Designing a nanobody against ribosomal protein bS20

How can a nanobody grip a helical surface where long, flexible, positively charged side chains lie beside hydrophobic ones? Charges need partners to offset the water they lose on binding, while hydrocarbon needs a close fit. The target is the small ribosomal subunit protein bS20 from Spirochaetota. Every binding outcome here is a prediction drawn from computed models of the target and binder together, with nothing measured.

Target: MAIHKSVLKRERQTDVARLRNRIIKSKVHTAKLRLEQAIISKDKEDSYARLSTFMSEVDKSVKRGIFQRNKGARLKSRATKKVKIAFNEMLVK

Starting nanobody: QVQLVESGGGLVQAGGSLRLSCAASGFTGEIDIMAWYRQAPGKEREWVAAIIVSISLIKYADSVKGRFTISRDNAKNTVYLQMNSLKPEDTAVYYCYVDSDGDYWGQGTQVTVSA

Co-folded model of the target and the binder:
């Protein structure tokens, strides 16, 4: 076997990166579900707190290259619209 | 290509009813919000009613609550607005809106409510 130590290191780093990306995606999904639960519960303050958390998780995903910037912006805009619709604050535009 | 086609607008007397339809086609992404907006002459476009699809939540603007009903037909990607007890103040161009992989607007349908 002639596998160089640097090749084995790169394989381990790839596995670590894949696991981290899956964790980040899972946090975005969990934050989305928590936001939706807060909206269903009609808790305005919790809904805005959960929106902030969701937006932070999306921003982390964009920074890591997991989501493209355009997708991240859309996810945040959509979540904001949902909260505003839910509490009759979608007045404009 | 994505298309939103509104229909059902027209002239009606105060107290009357109309049913608007919006047929959505060509969407390849997930549809998350379906809504109706309206714009009266000289005024800004305002939100009327919405469905948040993922949680089946329906909400109305205060000005139409109890008089208007939004609904959808999942099989046809069609959203409806049943407008009852219409008032002259409801006179506007009504626009269908869909949030999917972008913001999509219909061309609008005129609703005119005469005294």
């Amino acid at each position: 076997m002639a596998i160089h130590k640097s090749v084995l290191k790169r394989e381990r780093q790839t596995d670590v990166a894949r696991l981290r990306n899956r964790i980040i995606k899972s946090k975005v999904h969990t934050a989305k579900l928590r936001l939706e639960q807060a909206i269903i519960s009609k808790d305005k303050e919790d809904s805005y707190a959960r929106l902030s958390t969701f937006m932070s998780e999306v921003d982390k995903s964009v920074k890591r290259g997991i989501f493209q910037r355009n997708k991240g912006a859309r996810l945040k805009s959509r979540a904001t619209k949902k909260v505003k619709i839910a509490f009759n604050e979608m007045l404009v535009k | 290509q994505v298309q939103l086609v509104e229909s059902g607008g027209g002239l009606v007397q105060a107290g009357g009813s109309l049913r608007l339809s919006c047929a959505a086609s060509g969407f390849t992404g997930e549809i998350d919000i379906m809504a109706w907006y309206r714009q009266a002459p000289g005024k800004e476009r305002e939100w009327v009613a919405a469905i948040i699809v993922s949680i089946s939540l329906i909400k109305y603007a205060d000005s139409v609550k109890g008089r208007f009903t939004i609904s959808r037909d999942n099989a046809k990607n069609t959203v409806y607005l049943q407008m009852n007890s219409l008032k002259p103040e409801d006179t506007a161009v009504y626009y269908c809106y869909v949030d999917s992989d972008g913001d999509y607007w219909g061309q609008g349908t005129q609703v005119t409510v005469s005294a």

Numbering runs sequentially along each chain, rather than following an antibody scheme. Edits are always in the binder, and the starting design is the first lead.

1. Problem: What happens on changing isoleucine 55 to methionine in CDR2 and aspartate 99 to tyrosine in CDR3? Solution: The variant is predicted to bind far worse. In the lead, Ile55 rests against target Glu36, Ile39 and Ile40, while Asp99 forms salt bridges with target Arg74, Arg78 and Lys81. The variant has no reliable pose; losing that charge pairing is a plausible cause, though either edit could be responsible.

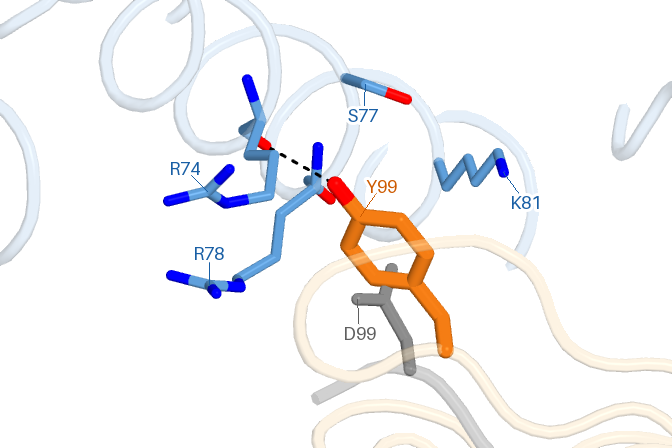
Aspartate 99 to tyrosine near target Arg74, Arg78 and Lys81, with the old side chain gray, the new one orange and target residues blue. Each close-up shows one of several predicted models, with close polar atoms joined by dashes; a bond that most other predictions lack is treated as absent in the text.

2. Problem: How about serine 54 to isoleucine in CDR2 with serine 100 to aspartate in CDR3? Solution: This is a much poorer predicted binder. Ser54 hydrogen-bonds to target Glu36, which an isoleucine side chain cannot do, and Ser100 meets target Arg74 and Arg78 through its backbone. Without a dependable model, the effects cannot be separated.

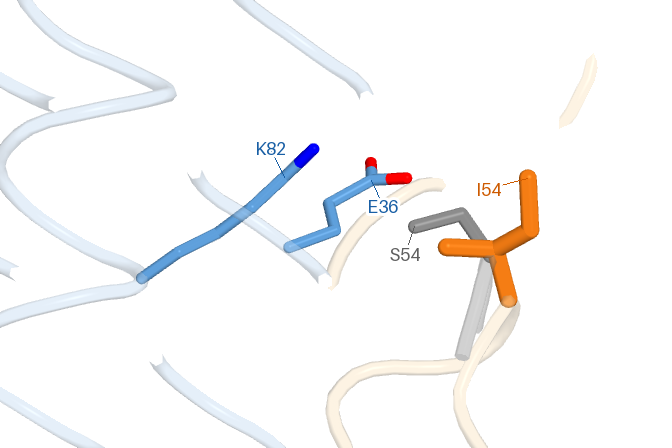
Serine 54 to isoleucine beside target Glu36 and Lys82.

3. Problem: What follows from isoleucine 55 to glutamate and lysine 59 to threonine, both in CDR2? Solution: The pair is predicted to bind far worse, and its placement is uncertain. Glutamate would bring negative charge near target Glu36. Threonine may be too short to replace Lys59, which lies against target Ile85 and Ala86 and hydrogen-bonds to the latter's backbone.

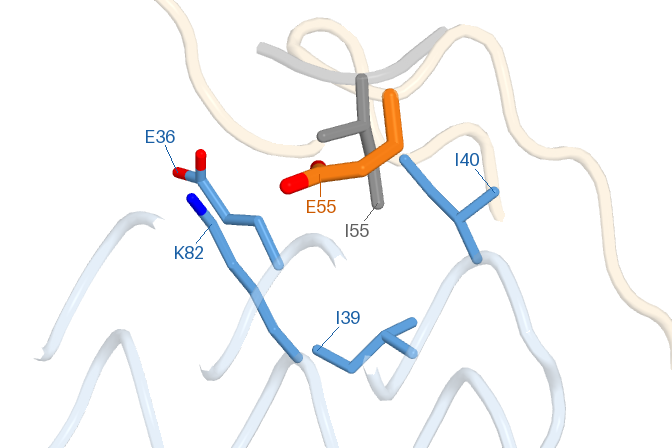
Isoleucine 55 to glutamate near target Glu36, Ile39 and Ile40.

4. Problem: How does CDR3 take aspartate 99 to asparagine with glycine 102 to asparagine? Solution: It yields a poorer predicted binder. Asn99 keeps aspartate's shape but lacks the charge for its salt bridges, while Asn102 might disturb the glycine's backbone hydrogen bond to target Arg74. No trustworthy pose emerges to test either idea.

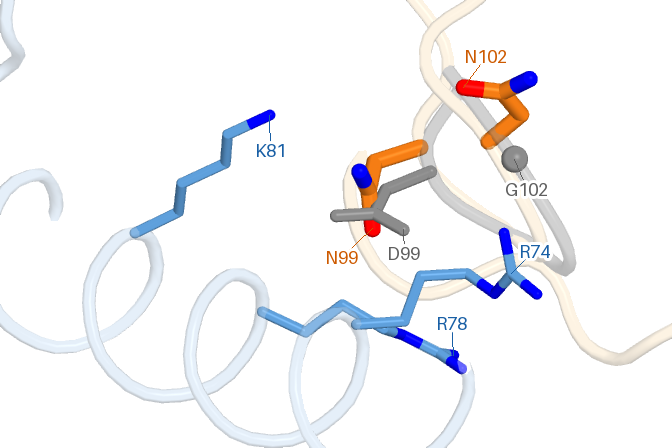
Aspartate 99 to asparagine and glycine 102 to asparagine near target Arg74, Arg78 and Lys81.

5. Problem: What about aspartate 32 to serine in CDR1 with glycine 102 to arginine in CDR3? Solution: Predicted binding is about the same, so the lead stays. Ser32 only grazes target Arg78 and Lys82, giving up aspartate's salt bridges, and Arg102 keeps the backbone bond to target Arg74. The contacts do not explain why the loss costs so little.

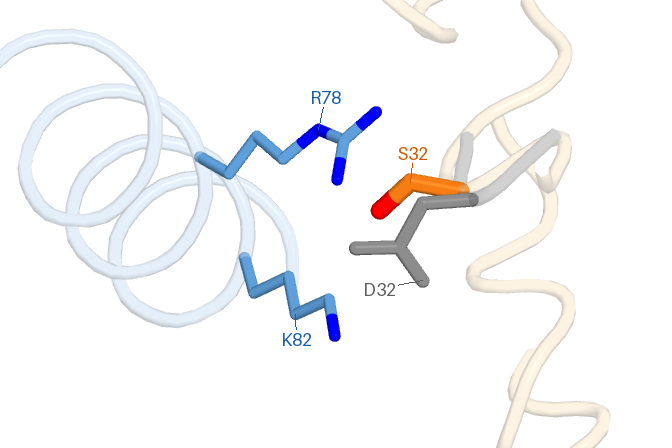
Aspartate 32 to serine beside target Arg78 and Lys82.

6. Problem: What does isoleucine 55 to phenylalanine do alone? Solution: The variant is predicted to bind much worse and finds no convincing pose. This CDR2 edit is enough to cause the drop, perhaps because a flat ring fits target Glu36, Ile39 and Ile40 differently from a branched chain.

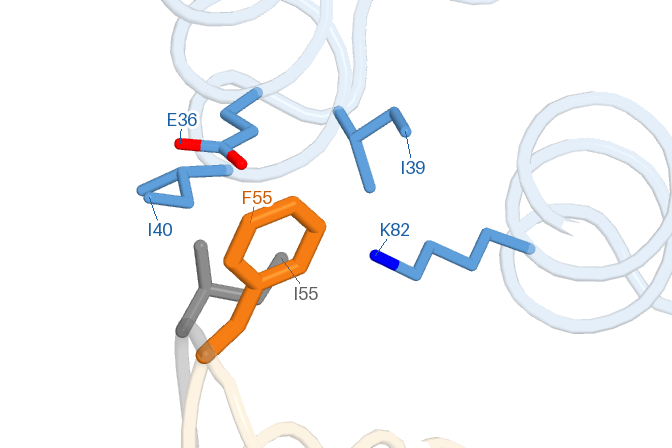
Isoleucine 55 to phenylalanine near target Glu36, Ile39 and Ile40.

7. Problem: And isoleucine 55 to tryptophan, with aspartate 103 to tyrosine in CDR3? Solution: Predicted binding is essentially unchanged, and neither edit is kept. Trp55 leaves target Ile40 but retains Glu36 and Ile39 and reaches Leu35, Lys82 and Val83, so size alone cannot explain the phenylalanine result. Tyr103 trades a salt bridge with target Lys81 for a hydrogen bond to Ser77. Gains and losses elsewhere may cancel.

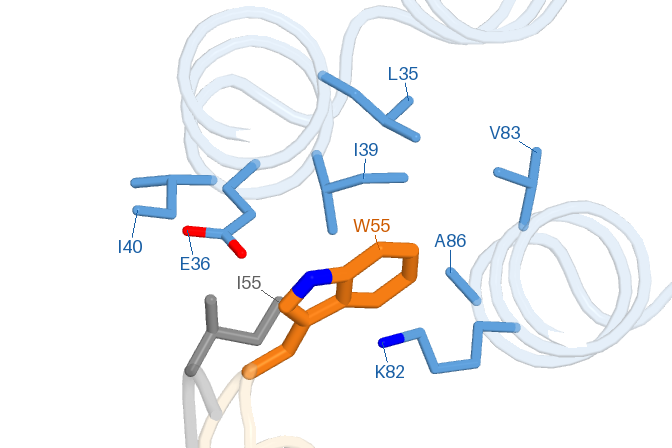
Isoleucine 55 to tryptophan among target Leu35, Glu36, Ile39, Lys82 and Val83.

8. Problem: What comes of aspartate 32 to glutamate in CDR1? Solution: This is a better predicted binder and becomes the current lead. Glu32 still lies against target Arg78 and pairs with Lys82, although the salt bridge to Arg78 goes. The longer acid may reach more comfortably, but the contacts show no clear gain.

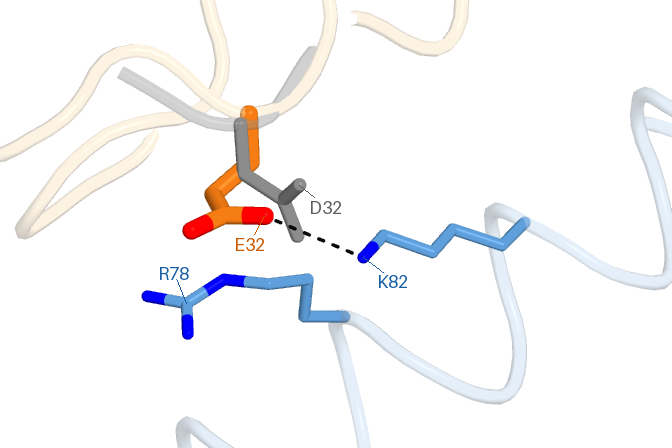
Aspartate 32 to glutamate beside target Arg78 and Lys82.

9. Problem: How do tyrosine 97 to tryptophan and aspartate 103 to tryptophan fare in CDR3? Solution: Together they are predicted to bind far worse. Tyr97 offers target Lys81 a hydrogen bond and Asp103 offers it a salt bridge. The tryptophans may deprive that lysine of oxygen partners, though the pose is too uncertain to tell.

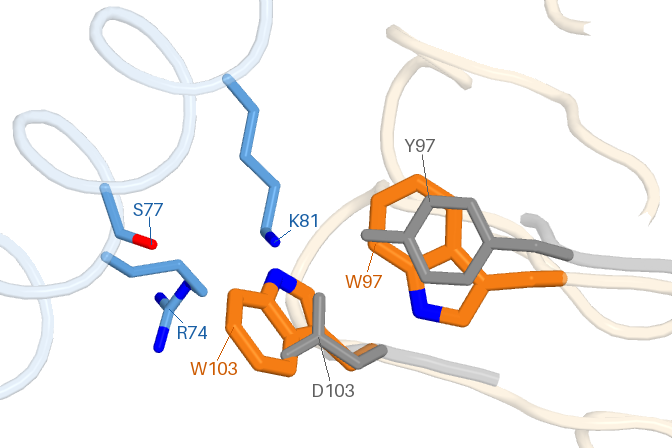
Tyrosine 97 to tryptophan and aspartate 103 to tryptophan near target Arg74, Ser77 and Lys81.

10. Problem: What if aspartate 103 to tryptophan accompanies serine 100 to proline? Solution: The result is a poorer predicted binder. Pro100 preserves the backbone bond to target Arg78, while Trp103 leans on target Lys81 and Lys93 in place of the Lys81 salt bridge. Glu32 regains its bridge to Arg78, evidently without making up for the CDR3 changes.

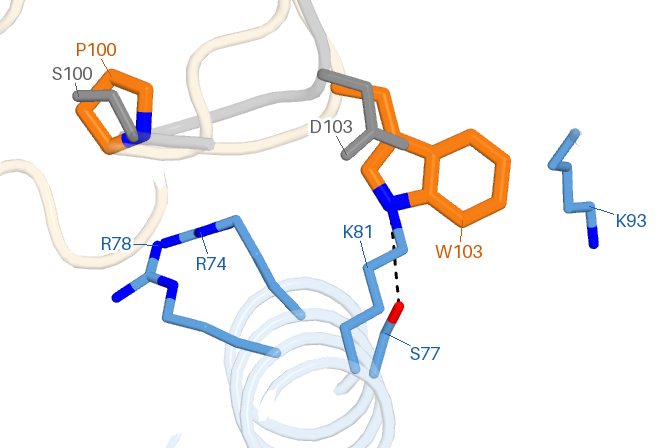
Serine 100 to proline and aspartate 103 to tryptophan near target Arg78, Lys81 and Lys93.

11. Problem: What is the effect of tyrosine 97 to aspartate with aspartate 101 to proline in CDR3? Solution: The variant is predicted to bind better, and both edits carry forward. Asp97 turns the hydrogen bond with target Lys81 into a salt bridge, while position 101 only brushes target Arg74 before and after. Binder Ile33 also shifts from target Ile85 toward Arg78. The new charge pair may help, but it is not tested alone.

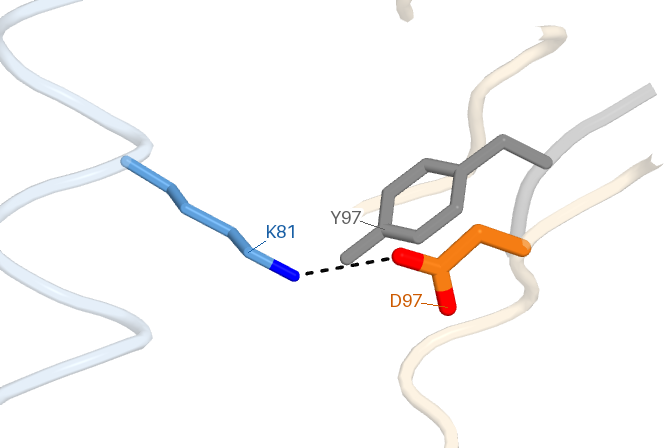
Tyrosine 97 to aspartate beside target Lys81.

12. Problem: How about isoleucine 33 to tyrosine in CDR1 with isoleucine 52 to leucine in CDR2? Solution: This gives a far poorer predicted binder, with no settled pose. In the current lead, Ile33 nestles against target Arg78, Lys81 and Lys82, and Ile52 against Lys82 and Ile85. Added bulk or altered branching could spoil that fit.

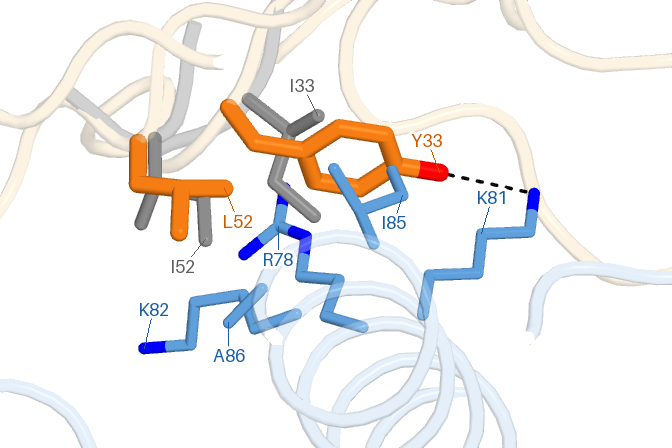
Isoleucine 33 to tyrosine and isoleucine 52 to leucine near target Arg78, Lys81, Lys82 and Ile85.

13. Problem: What happens with serine 54 to asparagine in CDR2 and glycine 102 to lysine in CDR3? Solution: The pair is predicted to bind better and takes the lead. Asn54 keeps the hydrogen bond to target Glu36 and adds one to Lys82, as suits an amide that both donates and accepts. Position 102 has no lasting contact either way, though an indirect contribution remains possible.

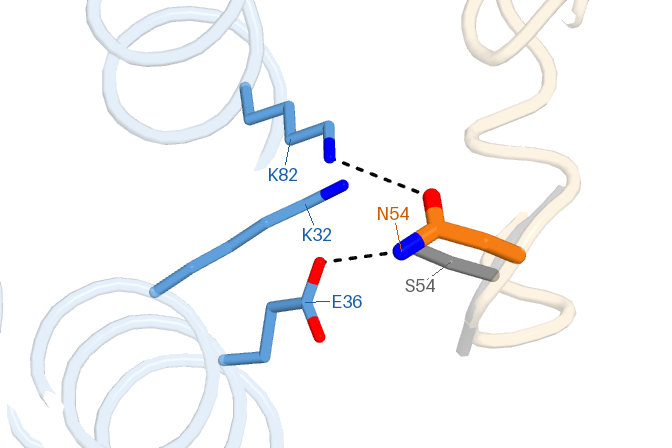
Serine 54 to asparagine near target Lys32, Glu36 and Lys82.

14. Problem: What follows from aspartate 97 to glutamine and proline 101 to glutamate in CDR3? Solution: A better predicted binder results, and both edits are kept. Gln97 hydrogen-bonds to target Lys81 in place of the salt bridge, and Glu101 gains a backbone bond to target Arg74. Lys81 also picks up binder Asp99 and framework Tyr37, suggesting that the surrounding network matters more than charge at position 97.

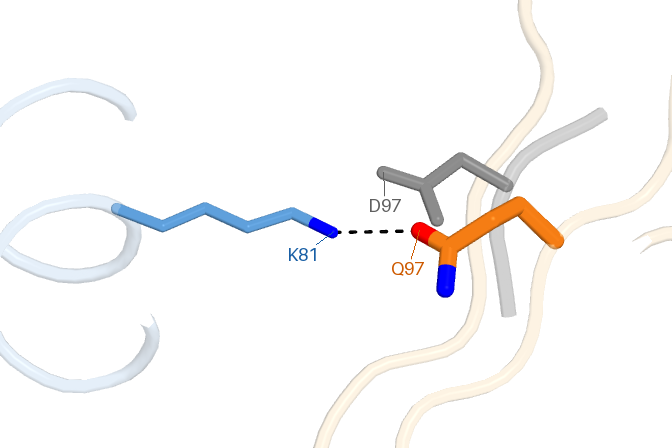
Aspartate 97 to glutamine beside target Lys81.

15. Problem: What about asparagine 54 to glycine in CDR2 with serine 100 to valine in CDR3? Solution: The variant is predicted to bind far worse. Gly54 loses the hydrogen bond to target Glu36, while Val100 retains its backbone bond to target Arg78. Binder Asp103 also loses its bridge to Arg78, and framework Trp47 leaves target Ile85, so the disruption appears widespread.

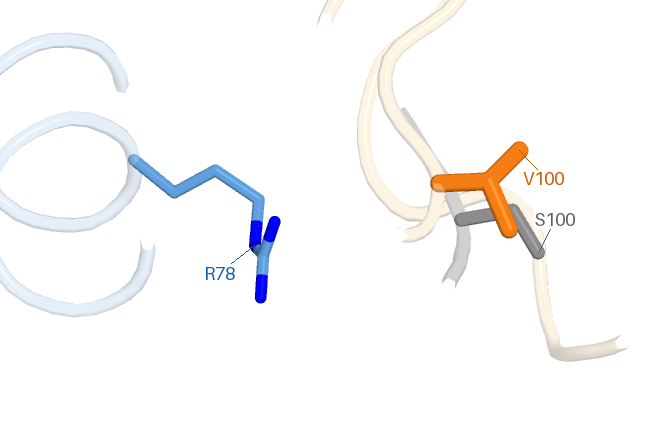
Serine 100 to valine beside target Arg78.

16. Problem: How do leucine 57 to isoleucine in CDR2 and aspartate 99 to tryptophan in CDR3 fare? Solution: They make a much poorer predicted binder that cannot be placed reliably. Leu57 touches target Ala86, and Asp99 lies against target Arg78 and pairs with Lys81. Removing that acid again coincides with a loss, though never as a lone edit.

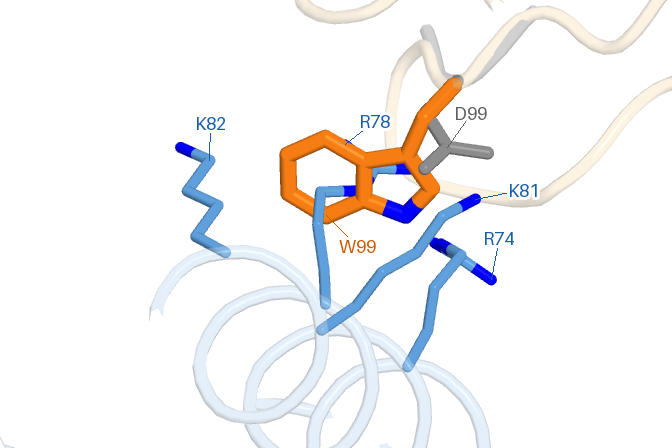
Aspartate 99 to tryptophan, laid onto the earlier design's pose, near target Arg74, Arg78, Lys81 and Lys82.

The best design overall is variant 14, carrying Glu32, Asn54, Gln97, Glu101 and Lys102. It is predicted to bind far better than the start, with moderate confidence in its modelled interface.

Final nanobody: QVQLVESGGGLVQAGGSLRLSCAASGFTGEIEIMAWYRQAPGKEREWVAAIIVNISLIKYADSVKGRFTISRDNAKNTVYLQMNSLKPEDTAVYYCQVDSEKDYWGQGTQVTVSA

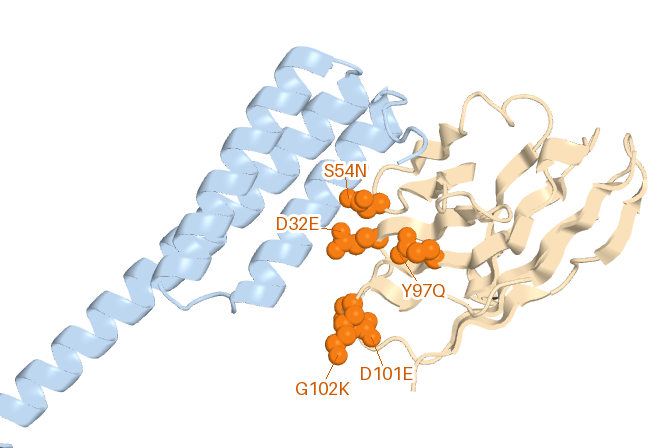
The final complex, with the target pale blue, the binder pale orange and side chains that differ from the start as orange spheres.

What does this target want? The predictions favor acids facing its basic residues: binder Glu32 toward target Lys32, Arg78 and Lys82, Asp99 toward Lys81, and Asp103 toward Arg78. They also favor hydrogen bonds from binder Gln97 and Tyr37 to target Lys81, from Asn54 to Glu36, and from the backbone at 100 and 101 to Arg78 and Arg74.

Hydrophobic packing completes the modelled interface: binder Ile33 on target Lys81 and Lys82, Ile55 by Ile39 and Ile40, and Trp47, Ala50, Ile52, Leu57 and the stem of Lys59 around Ile85 and Ala86. The predictions discourage removing the acid at 99, losing the polar side chain at 54, putting tryptophan in CDR3 or reshaping the packing isoleucines. Most of those warnings rest on paired edits; only phenylalanine at 55 is shown to be unfavorable by itself.